# Design review of a minibinder against an Omnitrophica PIN family toxin

The target is the PIN family toxin component of a toxin-antitoxin system from an Omnitrophica bacterium.

Target sequence: MRNNPWKVFIDTNVIISGLMSHTGASAVILDLGEAEEILIIINQHILVEADRIFLTKFPHLVDQFRYFIKNLSPLLLDDPKPKAVHAAQKIIEIGDAPILATLKSEKIDYFVTLDTKHFKTPQVTSYIETPILTPGEFLKKFQKFWEQSN

Starting binder sequence: MEEDLREEFRELVEELFRLYGGFMGDDYGSFVIKLLIKKFSEESEKDPRKRRALLRILRRYRRRYRRRRRLA

In silico complex, binder last:
């Protein structure tokens, strides 16, 4: 990444979609991260969840996933403390609370998820300042930025 | 060794140019390939490790296109 790359926290569904479909916006986001055009950020919760889903639902892709994570070398954040997760549980369902807690405590430029309806609620958007985008919305914004800078 | 990477880059770009219709499409593949080409040209002399990573991604785009054609 050049100077001060965009810090992009990605949801588990973006990782899965990006590895299953080679032409979609999620795949492009993963490619941009590997190229160091953006800084991809995940936490331990997302890494464990993705690995479990590949192991149980897409076992033929688990080695590809693990190899990809090694090559991508994302910024891996520690999970938030239990107190922060419990606070987030008052705002969003328990499965997403570790994500929301991380978005509250960390300086992240964008959160990218395929499930924006789940996160784009008045409760969530008043709790965090981080923009919540689909992969397609993110790529439109990044492409516009890149074209203006190049 | 650096000359070998540059030669592979040129050959790969020529092949991708043909496969992706001269990068004239609005699809994300054409966008990413143009971005990677520019990045390789700017970064290749500074960091051989990054140059190799960029080539790895470009080879993947060639493989993705070839796979789609076989399924037609």
């Amino acid at each position: 990444m050049r100077n001060n790359p965009w810090k992009v926290f990605i949801d588990t569904n973006v990782i899965i979609s990006g590895l299953m479909s080679h032409t979609g916006a999620s795949a492009v986001i993963l490619d941009l991260g590997e190229a160091e055009e953006i800084l991809i950020i995940i936490n331990q919760h997302i890494l464990v969840e993705a690995d479990r889903i590949f192991l149980t639902k897409f076992p033929h892709l688990v080695d590809q996933f693990r190899y990809f994570i090694k090559n991508l070398s994302p910024l891996l954040l520690d999970d938030p403390k239990p107190k922060a997760v419990h606070a987030a549980q008052k705002i969003i369902e328990i499965g997403d609370a570790p994500i929301l807690a991380t978005l509250k405590s960390e300086k992240i430029d964008y959160f990218v998820t395929l499930d924006t309806k789940h996160f784009k609620t008045p409760q969530v958007t008043s709790y965090i300042e981080t923009p919540i985008l689909t992969p397609g919305e993110f790529l439109k914004k990044f492409q516009k930025f890149w074209e203006q800078s190049n | 060794m650096e000359e070998d990477l540059r030669e592979e880059f040129r050959e790969l770009v020529e092949e991708l140019f043909r496969l992706y219709g001269g990068f004239m499409g609005d699809d994300y593949g054409s966008f990413v390939i143009k971005l990677l080409i520019k990045k390789f040209s700017e970064e290749s002399e500074k960091d051989p490790r990054k140059r190799r990573a960029l080539l790895r991604i470009l080879r993947r785009y060639r493989r993705r296109y070839r796979r789609r054609r076989r399924l037609a």

All structures and outcomes here are computed predictions, judged at the binding interface, rather than measurements.

Mutant 1. With L35H/I57N, predicted binding comes out far weaker than for the running best, here the starting design. Binder Leu35 normally rests against target Leu32, Glu37 and Trp146, and binder Ile57 against target Asp31, Glu34 and Ala35. The mutant cannot be placed reliably. Polar replacements probably spoil this packing on helices 2 and 3, though their effects cannot be separated.

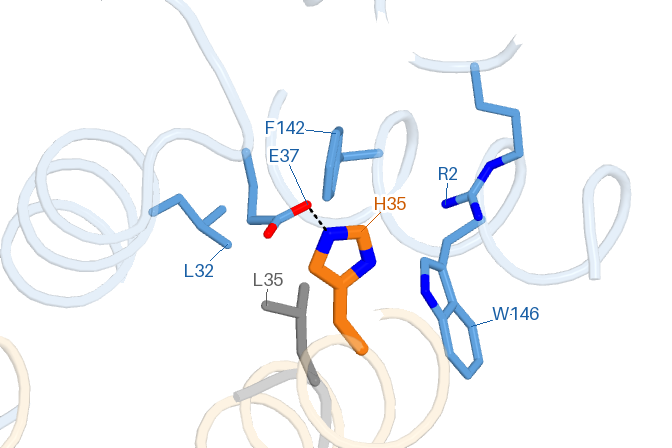
L35H near target Arg2, Leu32, Glu37, Phe142 and Trp146, with the old side chain gray, the new one orange and target residues blue. These views use one predicted model apiece and draw its polar contacts as dashes; only those that persist from model to model count as bonds in the text.

Mutant 2. Here's my read on Y28G/K38N/I57W: probably a large loss in predicted affinity. No dependable binding mode emerges. Glycine removes the binder ring that lies on target Ala25, Val28 and Leu139, while asparagine shortens the side chain reaching target Trp146 and Asn150. Tryptophan may also be too bulky for the space binder Ile57 fills.

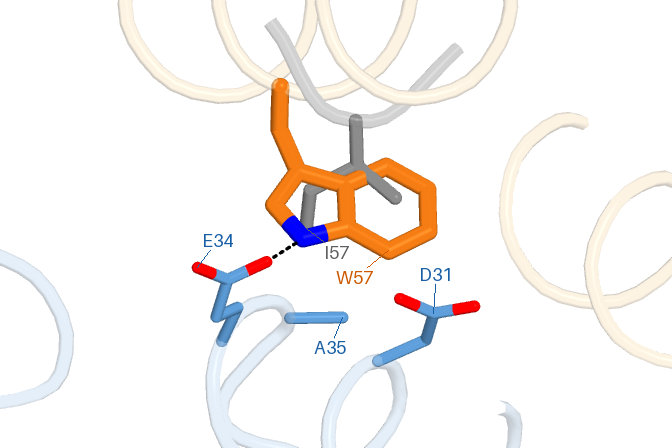
I57W with target Asp31, Glu34 and Ala35.

Mutant 3. As for K39R/S41Q/I57V, the binder is predicted to bind about as well as before. Binder Arg39 preserves the salt bridge to target Glu37, and binder position 41 makes no lasting contact either way. Binder Val57 still meets target Asp31 and Glu34 but not Ala35, so a smaller branched side chain seems acceptable. The edits are not kept.

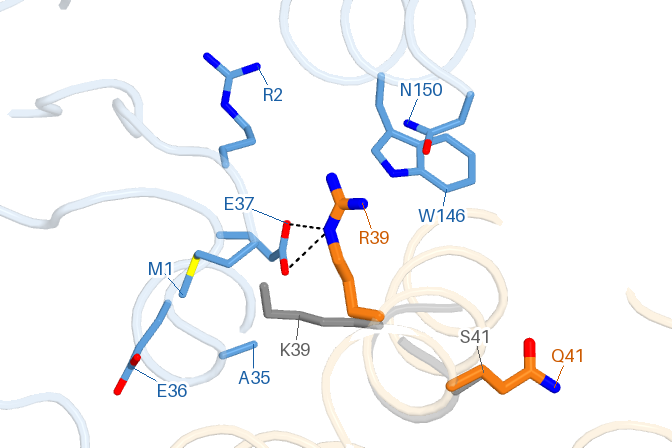
K39R/S41Q with target residues including Arg2, Glu36, Glu37 and Asn150.

Mutant 4. With K34R/R60F, the modelled hold on the target loosens sharply. Binder Arg34 gains a salt bridge to target Glu147, but binder position 60 exchanges its bridges to target Asp31 and Glu34 for packing against His22. Removing a positive charge from this acidic patch is the likelier cause.

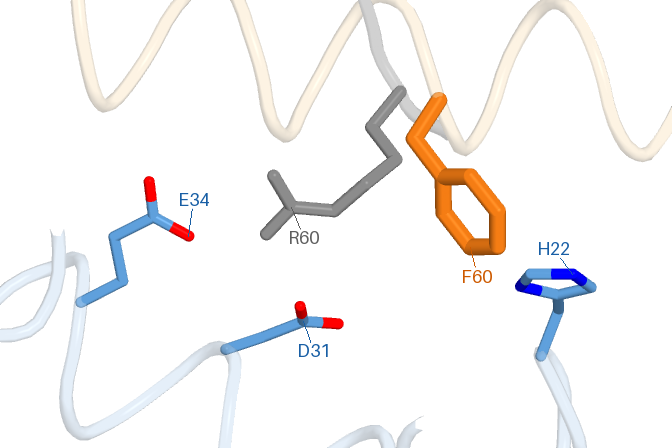
R60F with target His22, Asp31 and Glu34.

Mutant 5. With Y28L/R56H, computed binding comes out about equal to the running best, which stays unchanged. Binder Leu28 covers target Ala25, Val28 and Leu139 as tyrosine does, suggesting that this nonpolar patch does not require a ring. Binder His56 only grazes target Glu34, giving up a salt bridge at little apparent cost.

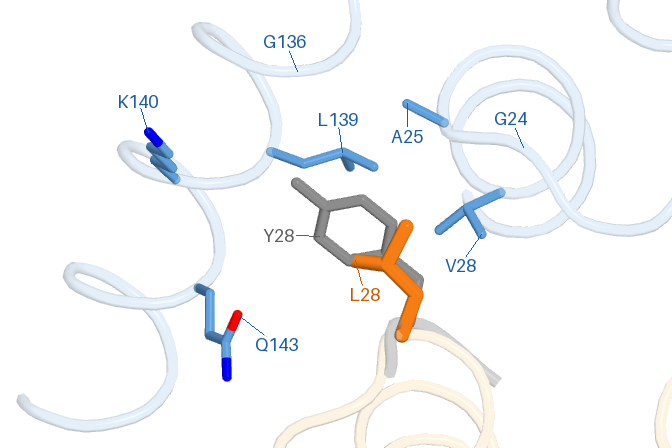
Y28L with target residues including Ala25, Val28 and Leu139.

Mutant 6. My read on V32I/R56Q: probably no real difference in predicted affinity. Binder Ile32 reaches target Leu32 as well as Val28, although binder Tyr28 slips off the latter. Binder Gln56 loses the bridge to target Glu34. These changes may be minor or may cancel, and neither edit is retained.

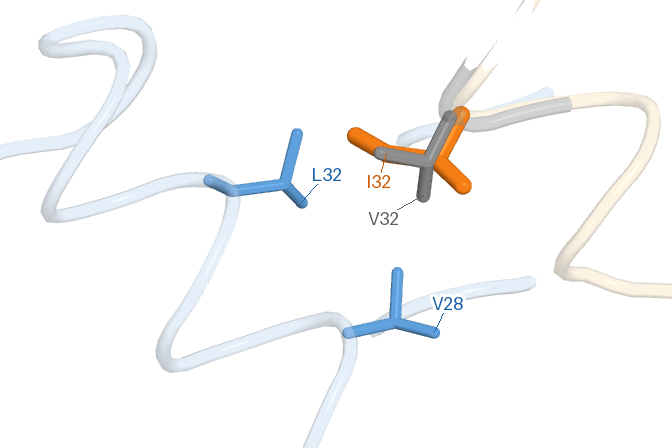
V32I with target Val28 and Leu32.

Mutant 7. As for K50A/Y61L, the binder ends up binding worse in the prediction. Alanine removes the salt bridge from binder Lys50 to target Glu36. Binder Leu61 hardly reaches target Asp31 and cannot supply tyrosine's hydrogen bond. Each edit takes a partner from a target carboxylate, so either could be responsible.

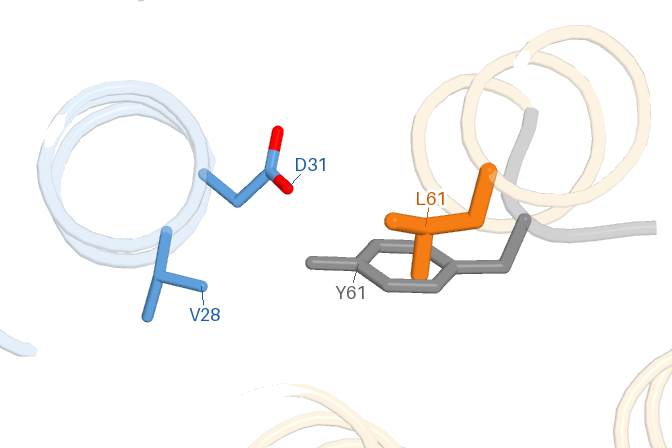
Y61L with target Val28 and Asp31.

Mutant 8. With F31Y/V32D/R56W, the predicted hold loosens greatly, leaving no trustworthy complex. In the running best, binder Phe31 lies against target Phe142, Gln143 and Trp146, binder Val32 meets target Val28, and binder Arg56 pairs with target Glu34. Burying aspartate against a valine is a plausible penalty, but the added hydroxyl or the bulky tryptophan could contribute.

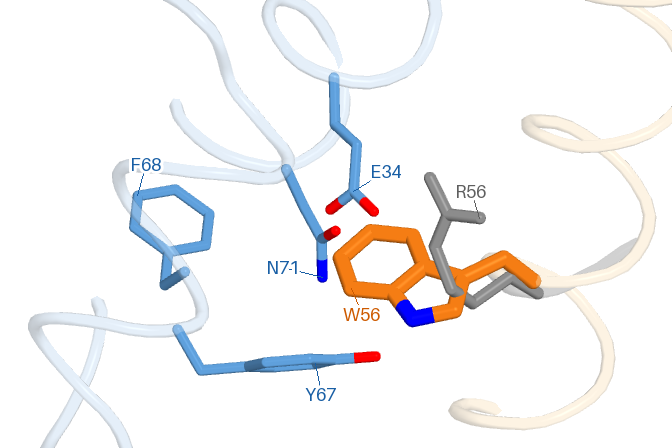
R56W, laid onto the earlier design's pose, with target Glu34, Tyr67, Phe68 and Asn71.

Mutant 9. With V32E/K38V/K39H, expected binding comes out much weaker than for the running best, and the binder's placement is uncertain. An acid again replaces the valine facing target Val28, near the acidic target Asp31. The binder also gives up Lys38, which lies along target Trp146 and Asn150, and Lys39, which pairs with target Glu37. Both packing and charge matching probably suffer.

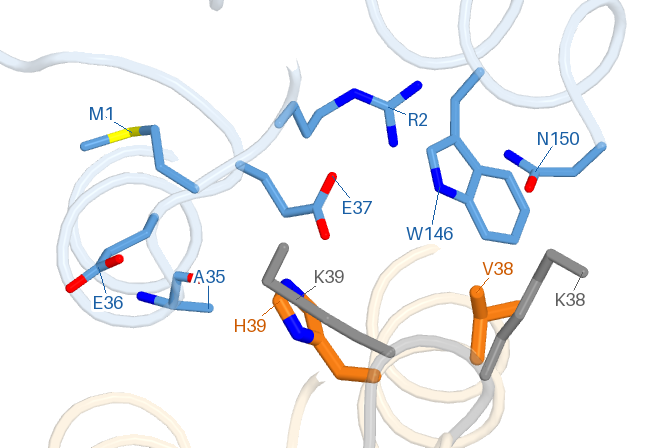
K38V/K39H with target residues including Glu37, Trp146 and Asn150.

Mutant 10. Here's my read on V32M/L35H: probably a loss in computed affinity. Binder Met32 extends from target Val28 to Asp31 and Leu32. Binder His35 leaves target Leu32, but touches Phe142 and hydrogen bonds to Glu37 and Trp146. These contacts alone do not explain the loss; one possibility is that the new bonds fail to repay the cost of stripping water from histidine.

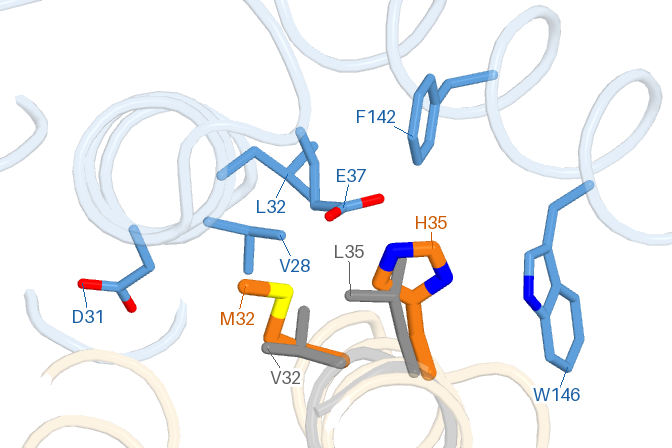
V32M/L35H with target Val28, Asp31, Leu32, Glu37, Phe142 and Trp146.

Mutant 11. As for I57Y/R64S, the binder is predicted to bind far worse, with no well-defined position on the target. Tyrosine may crowd target Asp31, Glu34 and Ala35, where isoleucine and valine both fit. Serine is also probably too short to replace binder Arg64, which bridges to target Asp31 and hydrogen bonds to the backbone of target His22.

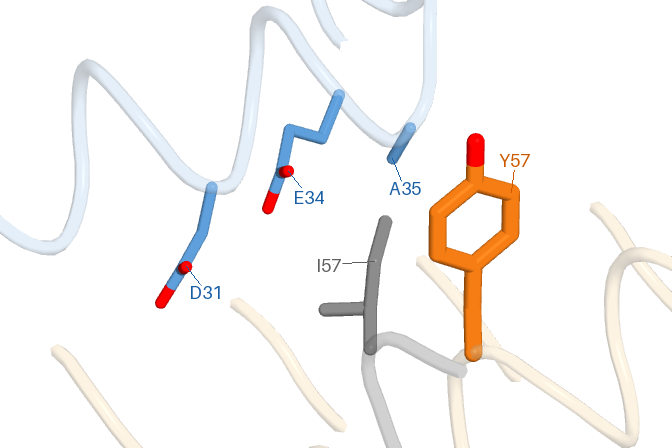
I57Y with target Asp31, Glu34 and Ala35.

Mutant 12. With L35I/Y61E, the computed hold on the target loosens. Binder Ile35 keeps target Glu37 and Trp146 but misses Leu32, perhaps because it branches closer to the backbone than leucine. Binder Glu61 replaces a hydrogen bond to target Asp31 with a nearby like charge. Repulsion and poorer packing may both contribute.

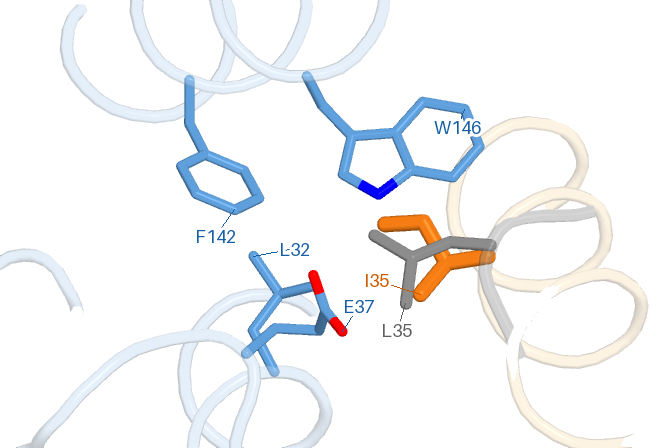
L35I with target Leu32, Glu37, Phe142 and Trp146.

Mutant 13. With L35Q/R64E, predicted binding comes out far weaker than for the running best. The complex is too uncertain to show new contacts. Glutamine makes the binder polar where it meets target Leu32 and Trp146, and glutamate reverses a charge that pairs with target Asp31. Either could disrupt binding.

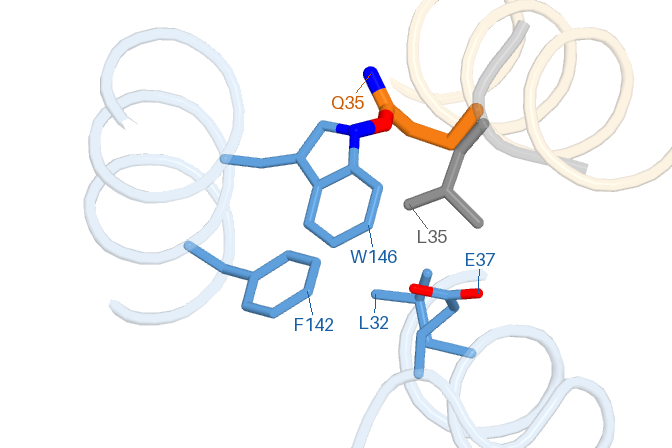
L35Q with target Leu32, Glu37, Phe142 and Trp146.

Mutant 14. My read on K34R/R56H: probably no real change in modelled affinity, so the starting design remains the running best. Binder Arg34 bridges to target Glu147, while binder His56 merely brushes target Glu34 and Tyr67. Because K34R is tolerated here, R60F becomes a stronger suspect for the large loss in mutant 4.

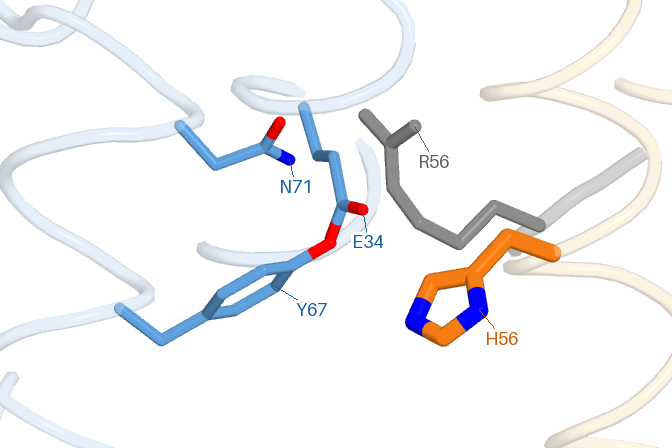
R56H with target Glu34, Tyr67 and Asn71.

Mutant 15. As for G29H/K39R/Y61R, the binder ends up binding better in the prediction, and all three edits enter the running best. Binder Arg61 forms a salt bridge with target Asp31 in place of tyrosine's hydrogen bond. Binder Arg39 keeps the bridge to target Glu37 and hydrogen bonds to Asn150, despite approaching the positive target Arg2. Binder His29 makes no consistent contact. Since K39R also appears in the neutral mutant 3, Y61R is a plausible source of the gain, though it is not isolated.

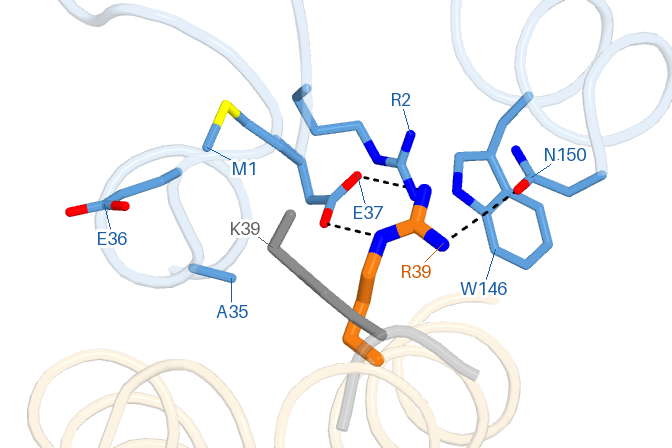
K39R with target residues including Arg2, Glu37 and Asn150.

Mutant 16. With V32H/R39T/Y65S, the predicted hold is much looser than for the new running best. Binder Thr39 loses the links to target Glu37 and Asn150, and binder Ser65 loses tyrosine's contact with target Thr23. Binder His32 hydrogen bonds to target Asp31 but sets a polar ring against target Val28. The lost salt bridge and that mismatch are both reasonable suspects.

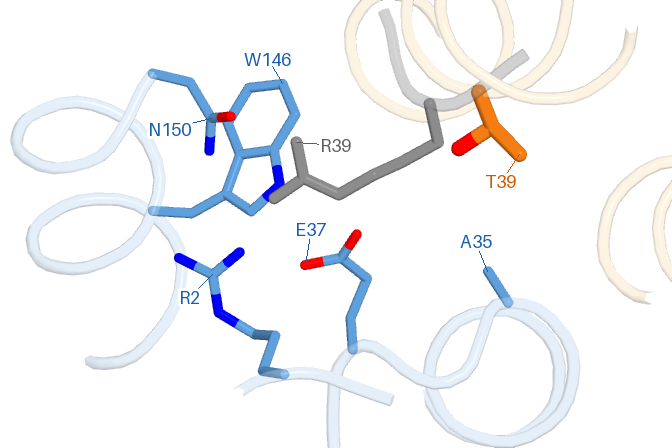
R39T with target Arg2, Ala35, Glu37, Trp146 and Asn150.

Mutant 17. With R39N/R60H, computed binding comes out far weaker than for the running best, and no convincing bound arrangement is found. The edits remove the arginines that pair with target Glu37, Asp31 and Glu34. Their shorter, largely neutral replacements probably leave these acids poorly compensated, in keeping with mutants 4 and 16.

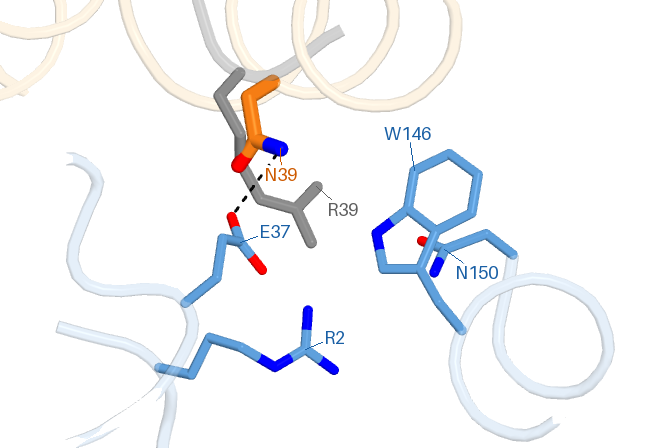
R39N with target Arg2, Glu37, Trp146 and Asn150.

Mutant 18. Here's my read on R64I/Y65F: probably no real difference in predicted affinity. Binder Ile64 stays against target His22 without arginine's hydrogen bond to the target Gly18 backbone, and binder Phe65 leaves target Thr23. New contacts may compensate, as binder His29 meets target Thr23 and binder Arg61 bonds to the target His22 backbone. Neither edit is kept.

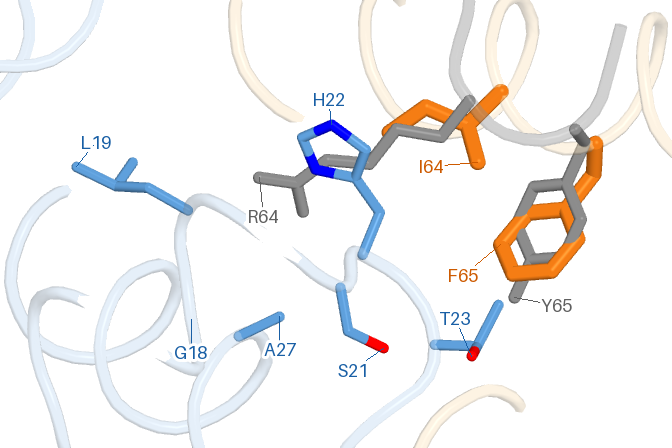
R64I/Y65F with target residues including Gly18, His22 and Thr23.

Mutant 19. As for K50R/L54I, the binder is predicted to bind better, and both edits are carried forward. Binder Arg50 keeps the hydrogen bond to the target Ala35 backbone and adds a salt bridge to target Glu37. Binder Ile54 loses contact with target Ala35, while binder Leu35 regains target Leu32. The added charge pairing may explain the gain, but neither edit is tested alone.

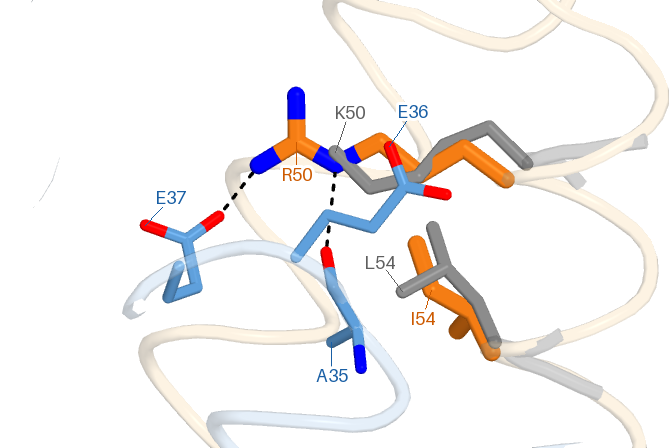
K50R/L54I with target Ala35, Glu36 and Glu37.

The best design overall is mutant 19, which carries G29H/K39R/K50R/L54I/Y61R. Its interface is confidently modelled, and it is predicted to bind better than the starting design.

Final binder sequence: MEEDLREEFRELVEELFRLYGGFMGDDYHSFVIKLLIKRFSEESEKDPRRRRAILRILRRRRRRYRRRRRLA

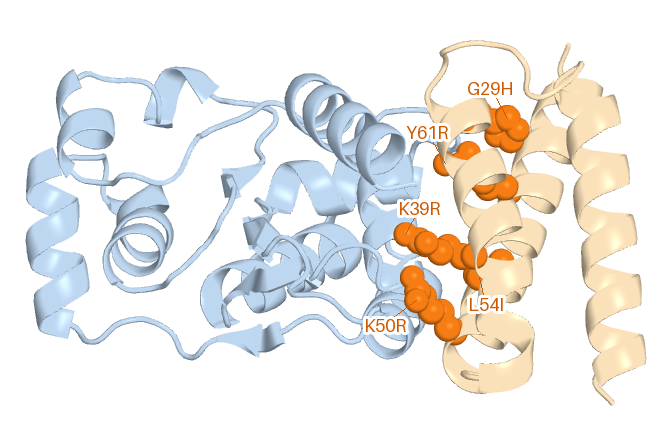
The whole final complex, with the target pale blue, the binder pale orange and side chains that differ from the start as orange spheres.

The predictions favor a nonpolar face on binder helix 2. Binder Tyr28 and Val32 cover the patch around target Val28, while binder Phe31 and Leu35 meet target Trp146 and its neighbors. Leucine appears acceptable at binder position 28 and isoleucine at 32, but every mutant replacing Leu35 fares worse. On helix 3, binder position 57 seems to need a compact branched side chain, isoleucine or valine.

Around that core, the predictions favor long, positive side chains facing the target's acids. Binder Arg39 and Arg50 pair with target Glu37, binder Arg60 with target Asp31 and Glu34, and binder Arg61 with target Asp31. Lysine also serves at binder position 39, and binder Lys38 lies along target Trp146 and Asn150. Binder position 56 is more forgiving, accepting histidine or glutamine, and position 64 accepts isoleucine with Arg61 present.

The predictions argue against acids at binder positions 32, 61 and 64, polar side chains at 32, 35 and 57, large rings at 57, and loss of positive charge at 39 or 60. Extra contacts alone do not ensure a predicted gain. Because every mutant combines edits, each of these preferences remains an inference.